Substitutions in a minibinder against a RinA family activator

The target was a phage transcriptional activator of the RinA family from Carnobacteriaceae, possibly one domain of the full protein. Its site was largely helical, with adjoining loops, and mixed hydrophobic and polar side chains.

Target sequence: MRKGTYSFIEQTLLDYNEIDKHIKNRVEEITYPVSIPDDNIGGSSAGTISNPTERLAVTIIDDMLISNLNRTKNVVDEVLEGLEPDARKVIYLYYIDSPRKYTWTGVALESNFSESYCRKIRNVVFEKIAKKLGMPI

Starting binder, 83 residues: SLEVQLELLMALAQQLLAQILEIRRRRRRGGEEEEKRLSYLFFNVISYYLHIVEQYAEATGDEAAAREYRRQADAAVDAFDSN

Here is the predicted structure of the unmutated complex.
Amino acid sequence: MRKGTYSFIEQTLLDYNEIDKHIKNRVEEITYPVSIPDDNIGGSSAGTISNPTERLAVTIIDDMLISNLNRTKNVVDEVLEGLEPDARKVIYLYYIDSPRKYTWTGVALESNFSESYCRKIRNVVFEKIAKKLGMPI
Amino acid sequence: SLEVQLELLMALAQQLLAQILEIRRRRRRGGEEEEKRLSYLFFNVISYYLHIVEQYAEATGDEAAAREYRRQADAAVDAFDSN
Repeated sequence: MRKGTYSFIEQTLLDYNEIDKHIKNRVEEITYPVSIPDDNIGGSSAGTISNPTERLAVTIIDDMLISNLNRTKNVVDEVLEGLEPDARKVIYLYYIDSPRKYTWTGVALESNFSESYCRKIRNVVFEKIAKKLGMPI
Repeated sequence: SLEVQLELLMALAQQLLAQILEIRRRRRRGGEEEEKRLSYLFFNVISYYLHIVEQYAEATGDEAAAREYRRQADAAVDAFDSN
């Protein structure tokens, strides 16, 4: 698997619980544009957008990224739902329940699998996610 | 149109790639965090771009154009991985 594709999937899994928060917060931002007057509080010193074309381009990019986060989460959900419960536990222990807490040795101990088998599960899951996303493998 | 979306997404991907490669060239302290953030964003854009290419192929039947769009994404990822 390409290094960049692997890293993207890994970061997506590490952020799995935050994806819903990101989507929820962004939807609120979109639903509030009418309640935010144009330039009344131009006191935002950071990230000032000086013209309508540039502001529209930023909005379009943000909407595209939120849409892709939702699509990516749905792909991850589908792949995880398709796993045997014991295999799913391996992925949840390492990436989702307590991200960055366990080593693969720790996951193996908690799941009663060998470390090698846990890494095989990860590799299979990553390939399934990459294929469903259409990412370069 | 889907063609406009594809052009915007690839332009964004190329801008992100240029920033990532510049960070790698400079090797500044603290650049790893920014590079990781930009890299995640870059692949998010590439992923969505390829999703839109799929929609474009289904909508138009223009498989030659779809192959060219995919080639551009492959080239961008190759440049990311090779540098």

All structures and outcomes here were computed, and each effect reflects how a model judged the interface, with nothing measured. The starting binder, which met the target mainly through its second helix, was the first lead. Each variant was made from the current lead and compared with it.

The first variant carried p.Asn44Trp. Binder Asn44, in helix 2, lay against target Phe8 and Leu65 and hydrogen bonded to Asn68. The modelled interaction got weaker. Tryptophan reached target Leu69 and Thr72 but kept only the backbone bond to Asn68, and binder Ser47 and Asp81 lost hydrogen bonds, suggesting that the ring was too bulky.

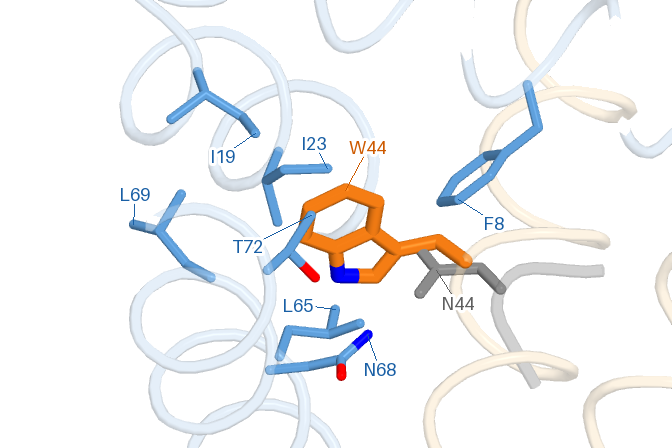
The p.Asn44Trp site with target Phe8, Leu65, Asn68, Leu69 and Thr72, showing the old side chain in gray, the new in orange and target residues in blue. In every panel, a dashed line is a polar contact in that particular model; the text follows the consensus of the predictions, so the two can differ.

Next came p.Ser47Gln with p.Asp74Leu. Binder Ser47, in helix 2, hydrogen bonded to target Arg71, while Asp74, in helix 3, grazed target Arg2 and Pro136. Predicted binding was about the same. Glutamine bonded to target Asn68 and touched Leu133 and Met135, perhaps trading one polar anchor for another, while Leu74 stayed peripheral.

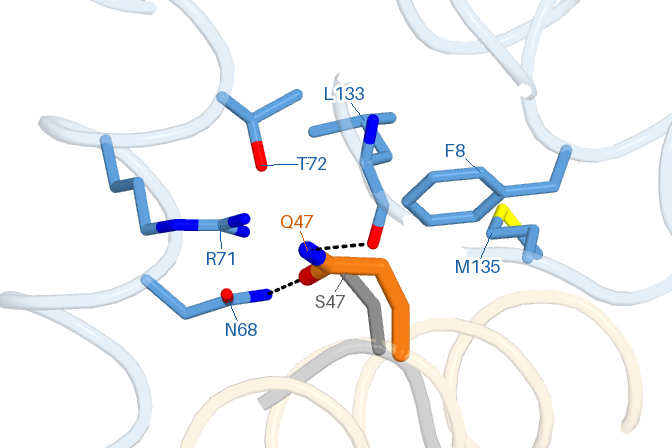
Substitution p.Ser47Gln with target Asn68, Arg71, Leu133 and Met135.

The substitution p.Tyr48Phe removed the hydroxyl from a helix 2 ring resting on target Met64 and Asn68. The predicted effect was neutral. Phenylalanine kept both contacts, so the hydroxyl appeared dispensable.

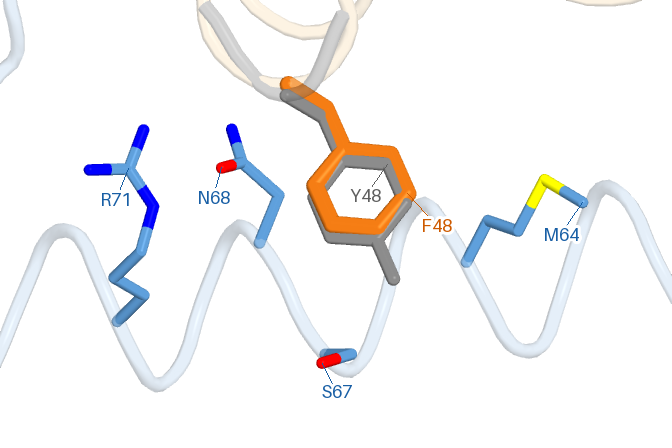
Substitution p.Tyr48Phe with target Met64 and Asn68.

In p.Phe43Gln, a helix 2 ring lying against target Gly4 and Phe8 became an amide. This was a better predicted binder and became the current lead. Glutamine kept both contacts, but the binder shifted: its Leu16 replaced Leu12 against target Ile61, its Arg37 formed a salt bridge with target Glu29, and its Leu41 met target Ile30. A slimmer, flexible side chain may have allowed this seating.

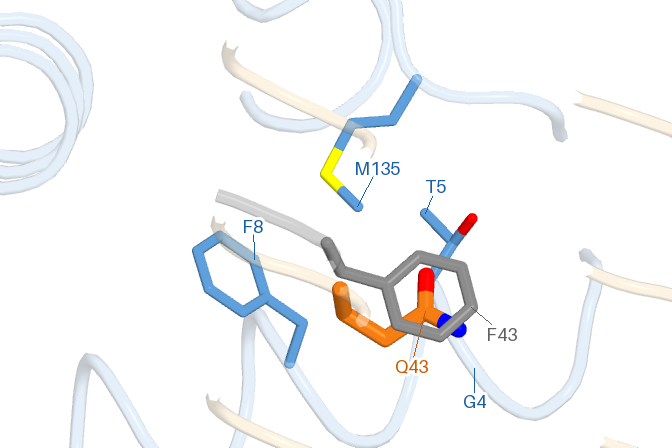
Substitution p.Phe43Gln with target Gly4 and Phe8, the old binder laid onto the new pose.

Another variant combined p.Arg28Lys and p.Tyr40Thr. Binder Arg28, in a loop, had no lasting target contact. Tyr40, in helix 2, hydrogen bonded to target Thr12 and touched Phe8, Gln11, His22, Arg26 and Leu69. The modelled interaction got much weaker. Thr40 only brushed target Phe8, Lys28 stayed free, and the binder moved. Loss of the tyrosine was the likelier cause, though it was not tested alone.

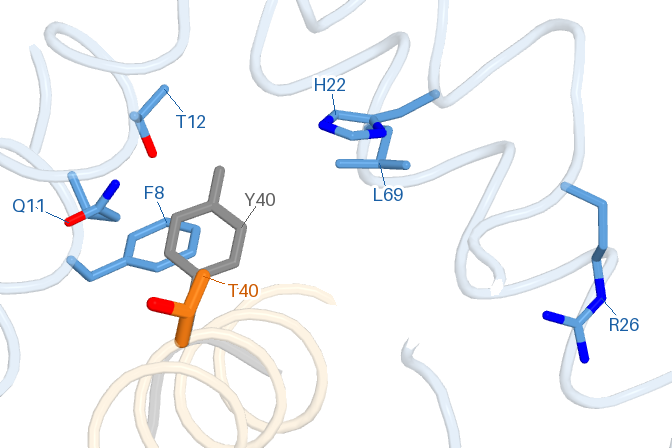
Substitution p.Tyr40Thr with target Phe8, Gln11, Thr12, His22, Arg26 and Leu69.

With p.Gln43Asn, the binder side chain against target Gly4 and Phe8 was shortened by a methylene. The predicted effect was strongly negative, and the binder could not be placed reliably. Asparagine may have lacked the reach, and it generally suits helices less well than glutamine.

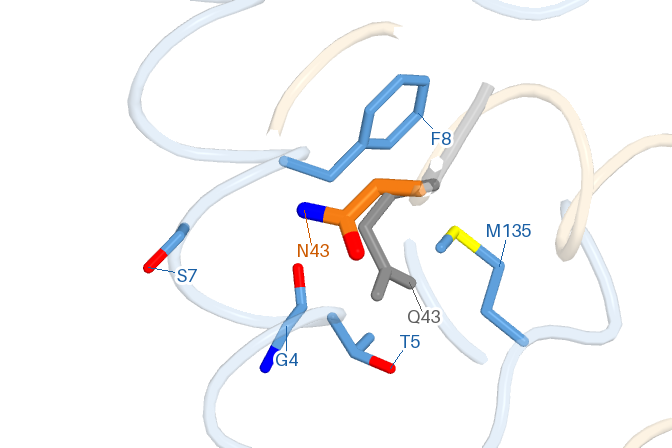
Substitution p.Gln43Asn with target Gly4 and Phe8, the variant laid onto the earlier design's pose.

The substitution p.Ser47Leu replaced a serine that, in the current lead, hydrogen bonded to target Asn68 and Arg71 and touched Met135. The result was a far poorer predicted binder, with no dependable placement. Since glutamine had been tolerated here, lost hydrogen bonding seemed a better explanation than size alone.

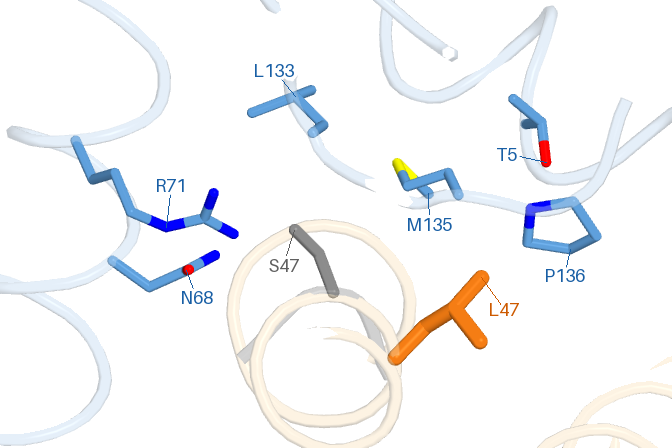
Substitution p.Ser47Leu with target Asn68, Arg71 and Met135, the variant laid onto the earlier design's pose.

Binder Asn44, still touching target Phe8 and bonded to Asn68, was changed by p.Asn44His. The modelled interaction weakened. Histidine kept the bonds and reached target Leu65 and Leu69, but binder Tyr40 lost its bond to target Thr12, and the contacts with target Glu29 and Ile30 disappeared. Like tryptophan, this rigid ring may have disturbed its neighbours.

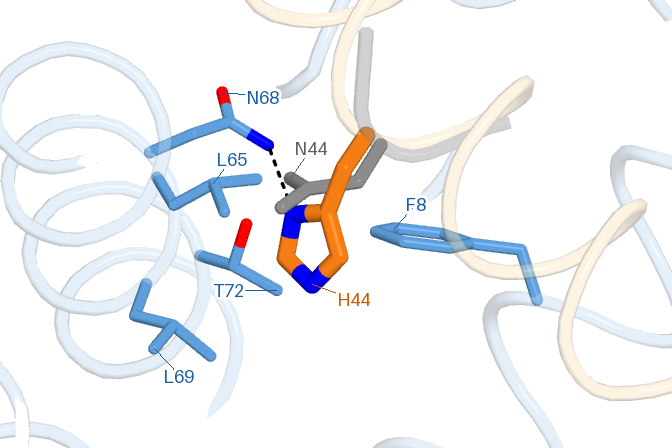
Substitution p.Asn44His with target Phe8, Leu65, Asn68 and Leu69.

In helix 1, p.Ile23Leu altered a residue resting on target Ile30. Predicted binding hardly changed. Leucine merely skimmed target Glu29, so the original contact probably contributed little.

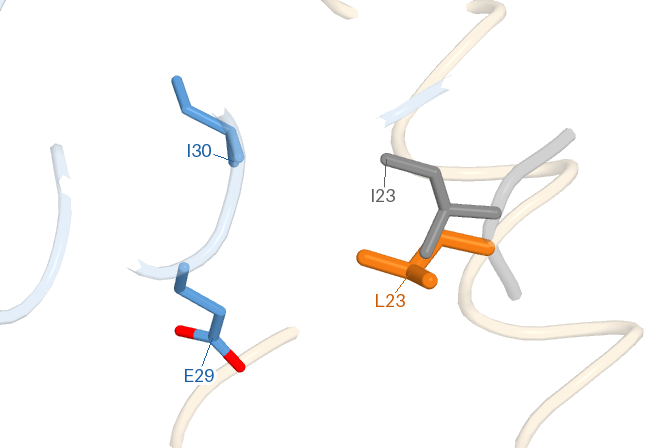
Substitution p.Ile23Leu with target Glu29 and Ile30.

The charge reversal p.Lys36Glu affected a helix 2 residue with no consistent target partner. Its predicted effect was negligible. Glutamate grazed target Gln11, and the binder shifted toward target Met64 and Pro136 while losing Glu29, Ile30 and Ile61. These exchanges may have balanced out.

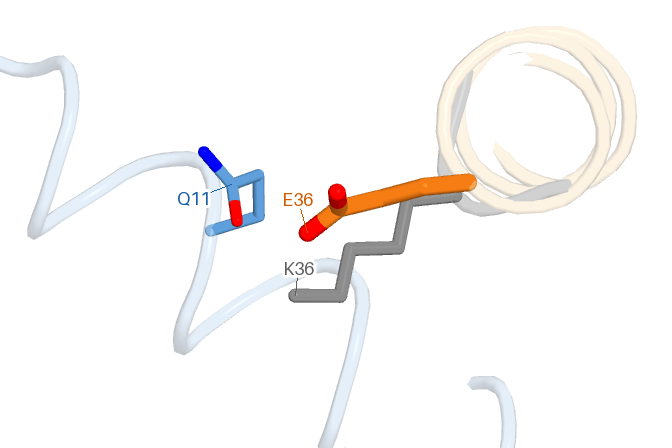
Substitution p.Lys36Glu with target Gln11.

The variant p.Asn44Leu put a hydrophobic side chain where asparagine touched target Phe8 and bonded to Asn68. The modelled interaction got stronger, making this the current lead. Leucine nestled among target Phe8, Leu65, Asn68 and Leu69, retaining only the backbone bond to Asn68. The binder shifted, bringing its Gln5 and Leu9 onto target Met64 and giving up the salt bridge to target Glu29. This mostly nonpolar pocket apparently suited a medium aliphatic group better than an amide or a ring.

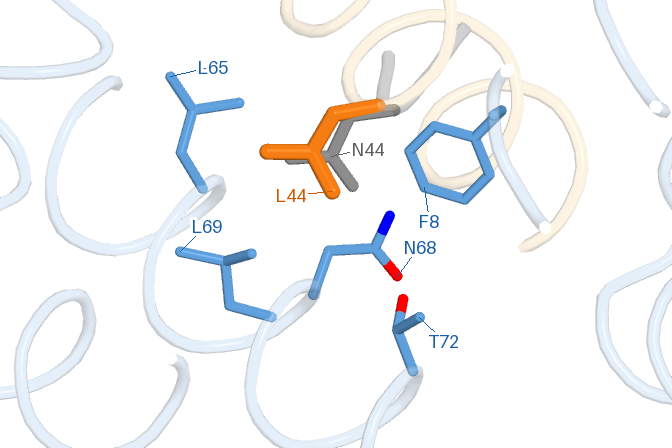
Substitution p.Asn44Leu with target Phe8, Leu65, Asn68 and Leu69.

Binder Gln43 now touched target Gly4, Phe8 and Met135, and p.Gln43Ile made it branched and nonpolar. This was a much poorer predicted binder. Isoleucine kept the same partners, so local contacts did not explain the drop. Elsewhere, hydrogen bonds from binder Arg37 to target Thr31 and from binder His51 to target Arg71 were lost, possibly because branching near the backbone altered how the helix sat.

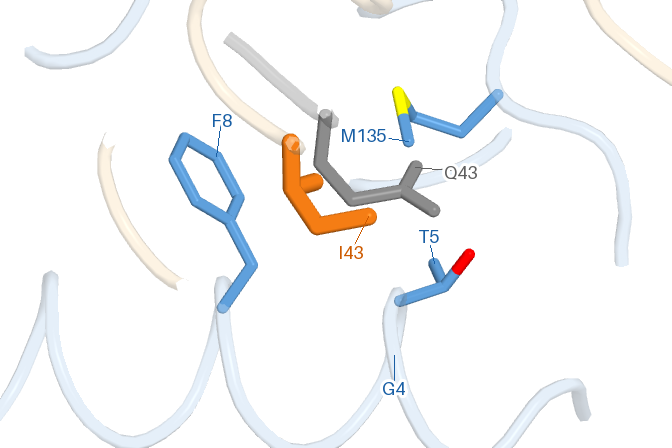
Substitution p.Gln43Ile with target Gly4, Phe8 and Met135.

The substitutions p.Tyr48Ala and p.Leu50Gln were made together in helix 2. Tyr48 covered target Met64 and Asn68, while Leu50 lightly touched target Gly134 and Pro136. The predicted effect was severely negative, and no trustworthy complex emerged. Both changes removed nonpolar surface, and either could have been responsible.

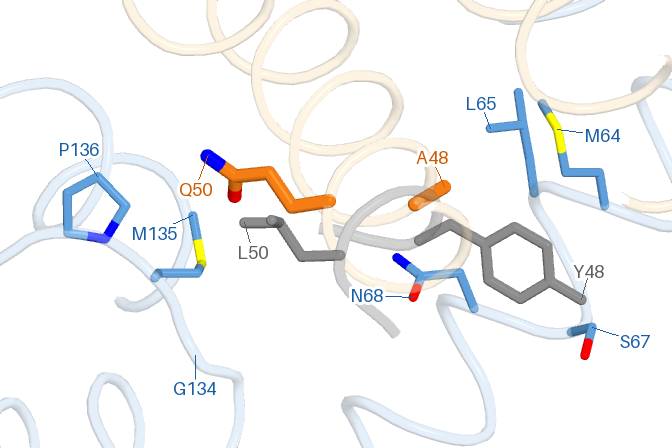
Substitutions p.Tyr48Ala and p.Leu50Gln with target Met64, Asn68, Gly134 and Pro136.

A single substitution, p.Leu50Ala, trimmed that same leucine at the edge of target Gly134 and Pro136. The modelled interaction became far weaker. Alanine settled against target Gly134, and the binder shifted, with helix 1 losing its contacts to target Met64 and Pro33. Despite its light touch, leucine may have acted as a spacer or supported the binder's own fold.

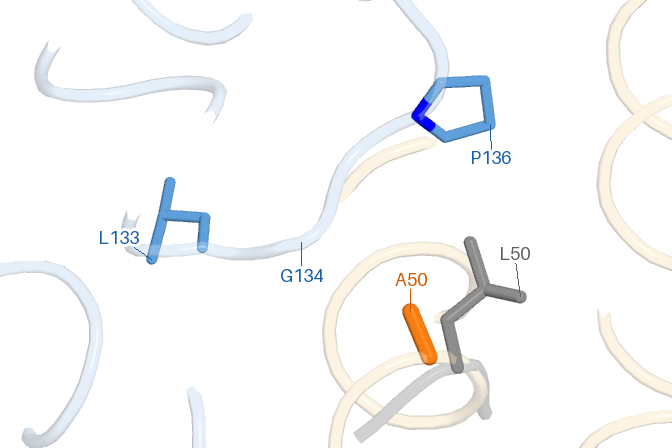
Substitution p.Leu50Ala with target Gly134 and Pro136.

The next variant paired p.Tyr40Trp with p.Leu44Ala. Binder Tyr40 touched target Phe8 and Gln11 and bonded to Thr12, while Leu44 filled the pocket beside target Leu65 and Leu69. The predicted effect was strongly negative. Tryptophan kept the tyrosine's contacts and added target Ile30 and Leu69, whereas alanine lost both pocket leucines. The emptied pocket was a plausible cause, but the substitutions were not separated.

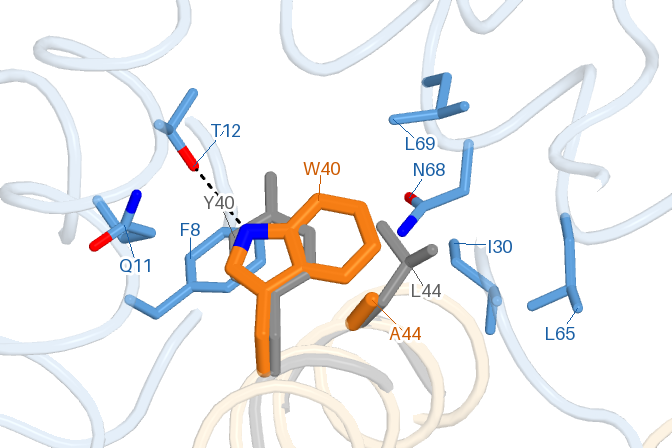
Substitutions p.Tyr40Trp and p.Leu44Ala with target Phe8, Gln11, Thr12, Ile30, Leu65 and Leu69.

With p.Tyr48Gln, the binder's ring over target Met64 and Asn68 gave way to a flexible amide. The modelled interaction held roughly steady. Glutamine touched both residues, suggesting that reach mattered here more than aromatic character.

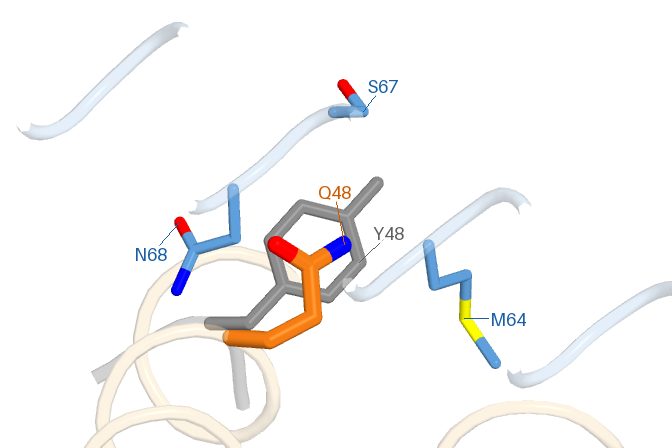
Substitution p.Tyr48Gln with target Met64 and Asn68.

The substitution p.Ser47Ala removed the hydroxyl from a binder residue that bonded to target Asn68 and touched Met135. It gave a far poorer predicted binder whose position was uncertain. Small alanine and larger leucine had now both fared badly, whereas serine and glutamine could each bond to target Asn68, pointing to a need for a polar group.

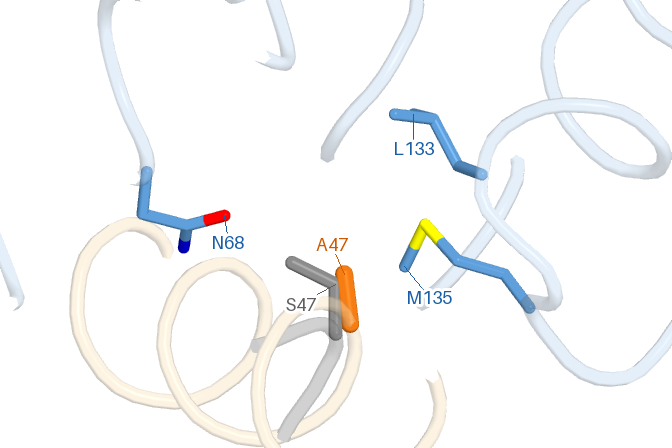
Substitution p.Ser47Ala with target Asn68 and Met135.

Then p.Leu12Tyr was combined with p.Val45Ala. Binder Leu12, in helix 1, only skimmed target Tyr32, Pro33 and Ile61, and Val45, in helix 2, grazed target Leu65. The predicted effect was positive, and the variant became the current lead. Tyrosine lay against target Ile61 and Leu65 while Ala45 stayed marginal, and binder contacts with target Thr31 and Pro33 were lost. The ring probably covered the hydrophobic patch better, perhaps using room left by alanine, but neither change was tested alone.

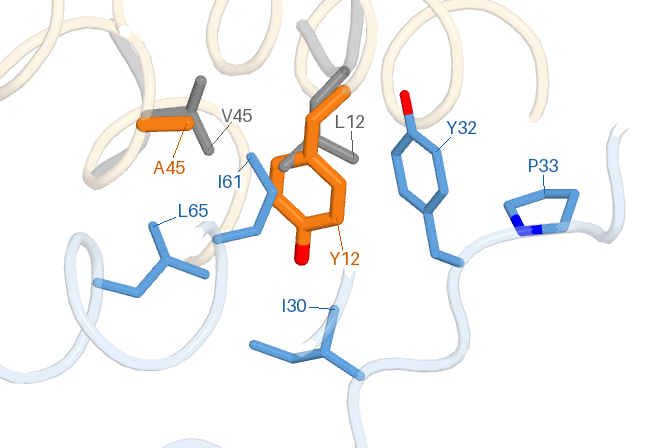
Substitutions p.Leu12Tyr and p.Val45Ala with target Ile30, Tyr32, Pro33, Ile61 and Leu65.

The pair p.Leu41Ala and p.Phe80Leu shrank a helix 2 residue touching target Ile30 and a helix 3 residue touching target Gly4. The modelled interaction got weaker. Ala41 still met target Ile30, now joined by binder Tyr40, but Leu80 had no stable partner. Uncovering target Gly4 may have been the cost, although either substitution could have contributed.

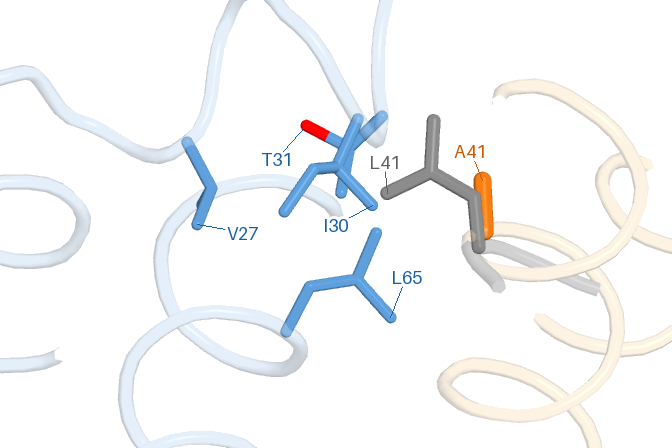
Substitution p.Leu41Ala with target Val27, Ile30, Thr31 and Leu65.

The best design overall carried p.Leu12Tyr, p.Phe43Gln, p.Asn44Leu and p.Val45Ala. It was a far better predicted binder than the starting design, and its interface was modelled with confidence.

Final sequence: SLEVQLELLMAYAQQLLAQILEIRRRRRRGGEEEEKRLSYLFQLAISYYLHIVEQYAEATGDEAAAREYRRQADAAVDAFDSN

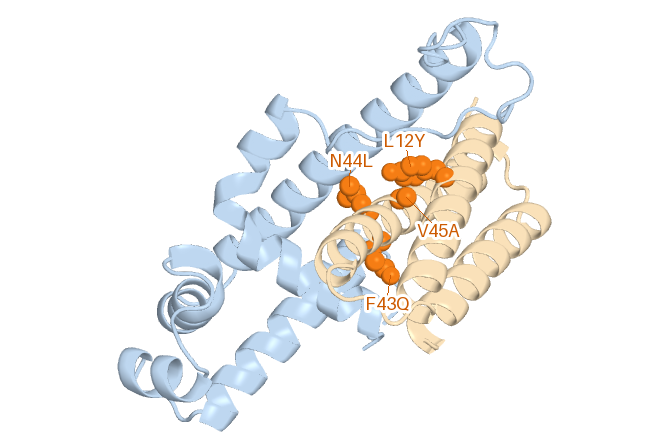
The whole final complex, with the target in pale blue, the binder in pale orange and side chains that differ from the start as orange spheres.

For this target, the predictions favored an interface carried by binder helix 2. They preferred leucine at position 44, among target Phe8, Leu65 and Leu69, and unbranched glutamine at 43, against target Gly4, Phe8 and Met135. Position 47 called for a side chain able to hydrogen bond to target Asn68, and position 50 for the bulk of leucine. Position 48 accepted tyrosine, phenylalanine or glutamine over target Met64. Paired substitutions gave less certain support for tyrosine at 40 beside target Thr12, tyrosine at 12 with alanine at 45 near target Ile61 and Leu65, and keeping Leu41 and Phe80. Salt bridges from binder Asp78 and Asp81 to target Arg2 were present in the final model but went untested.

The predictions argued against rings at binder position 44, against phenylalanine, asparagine or isoleucine at 43, against nonpolar residues at 47, and against trimming position 50. On the whole, they favored side chains whose shape and polarity matched the local surface over ones that simply touched more of it.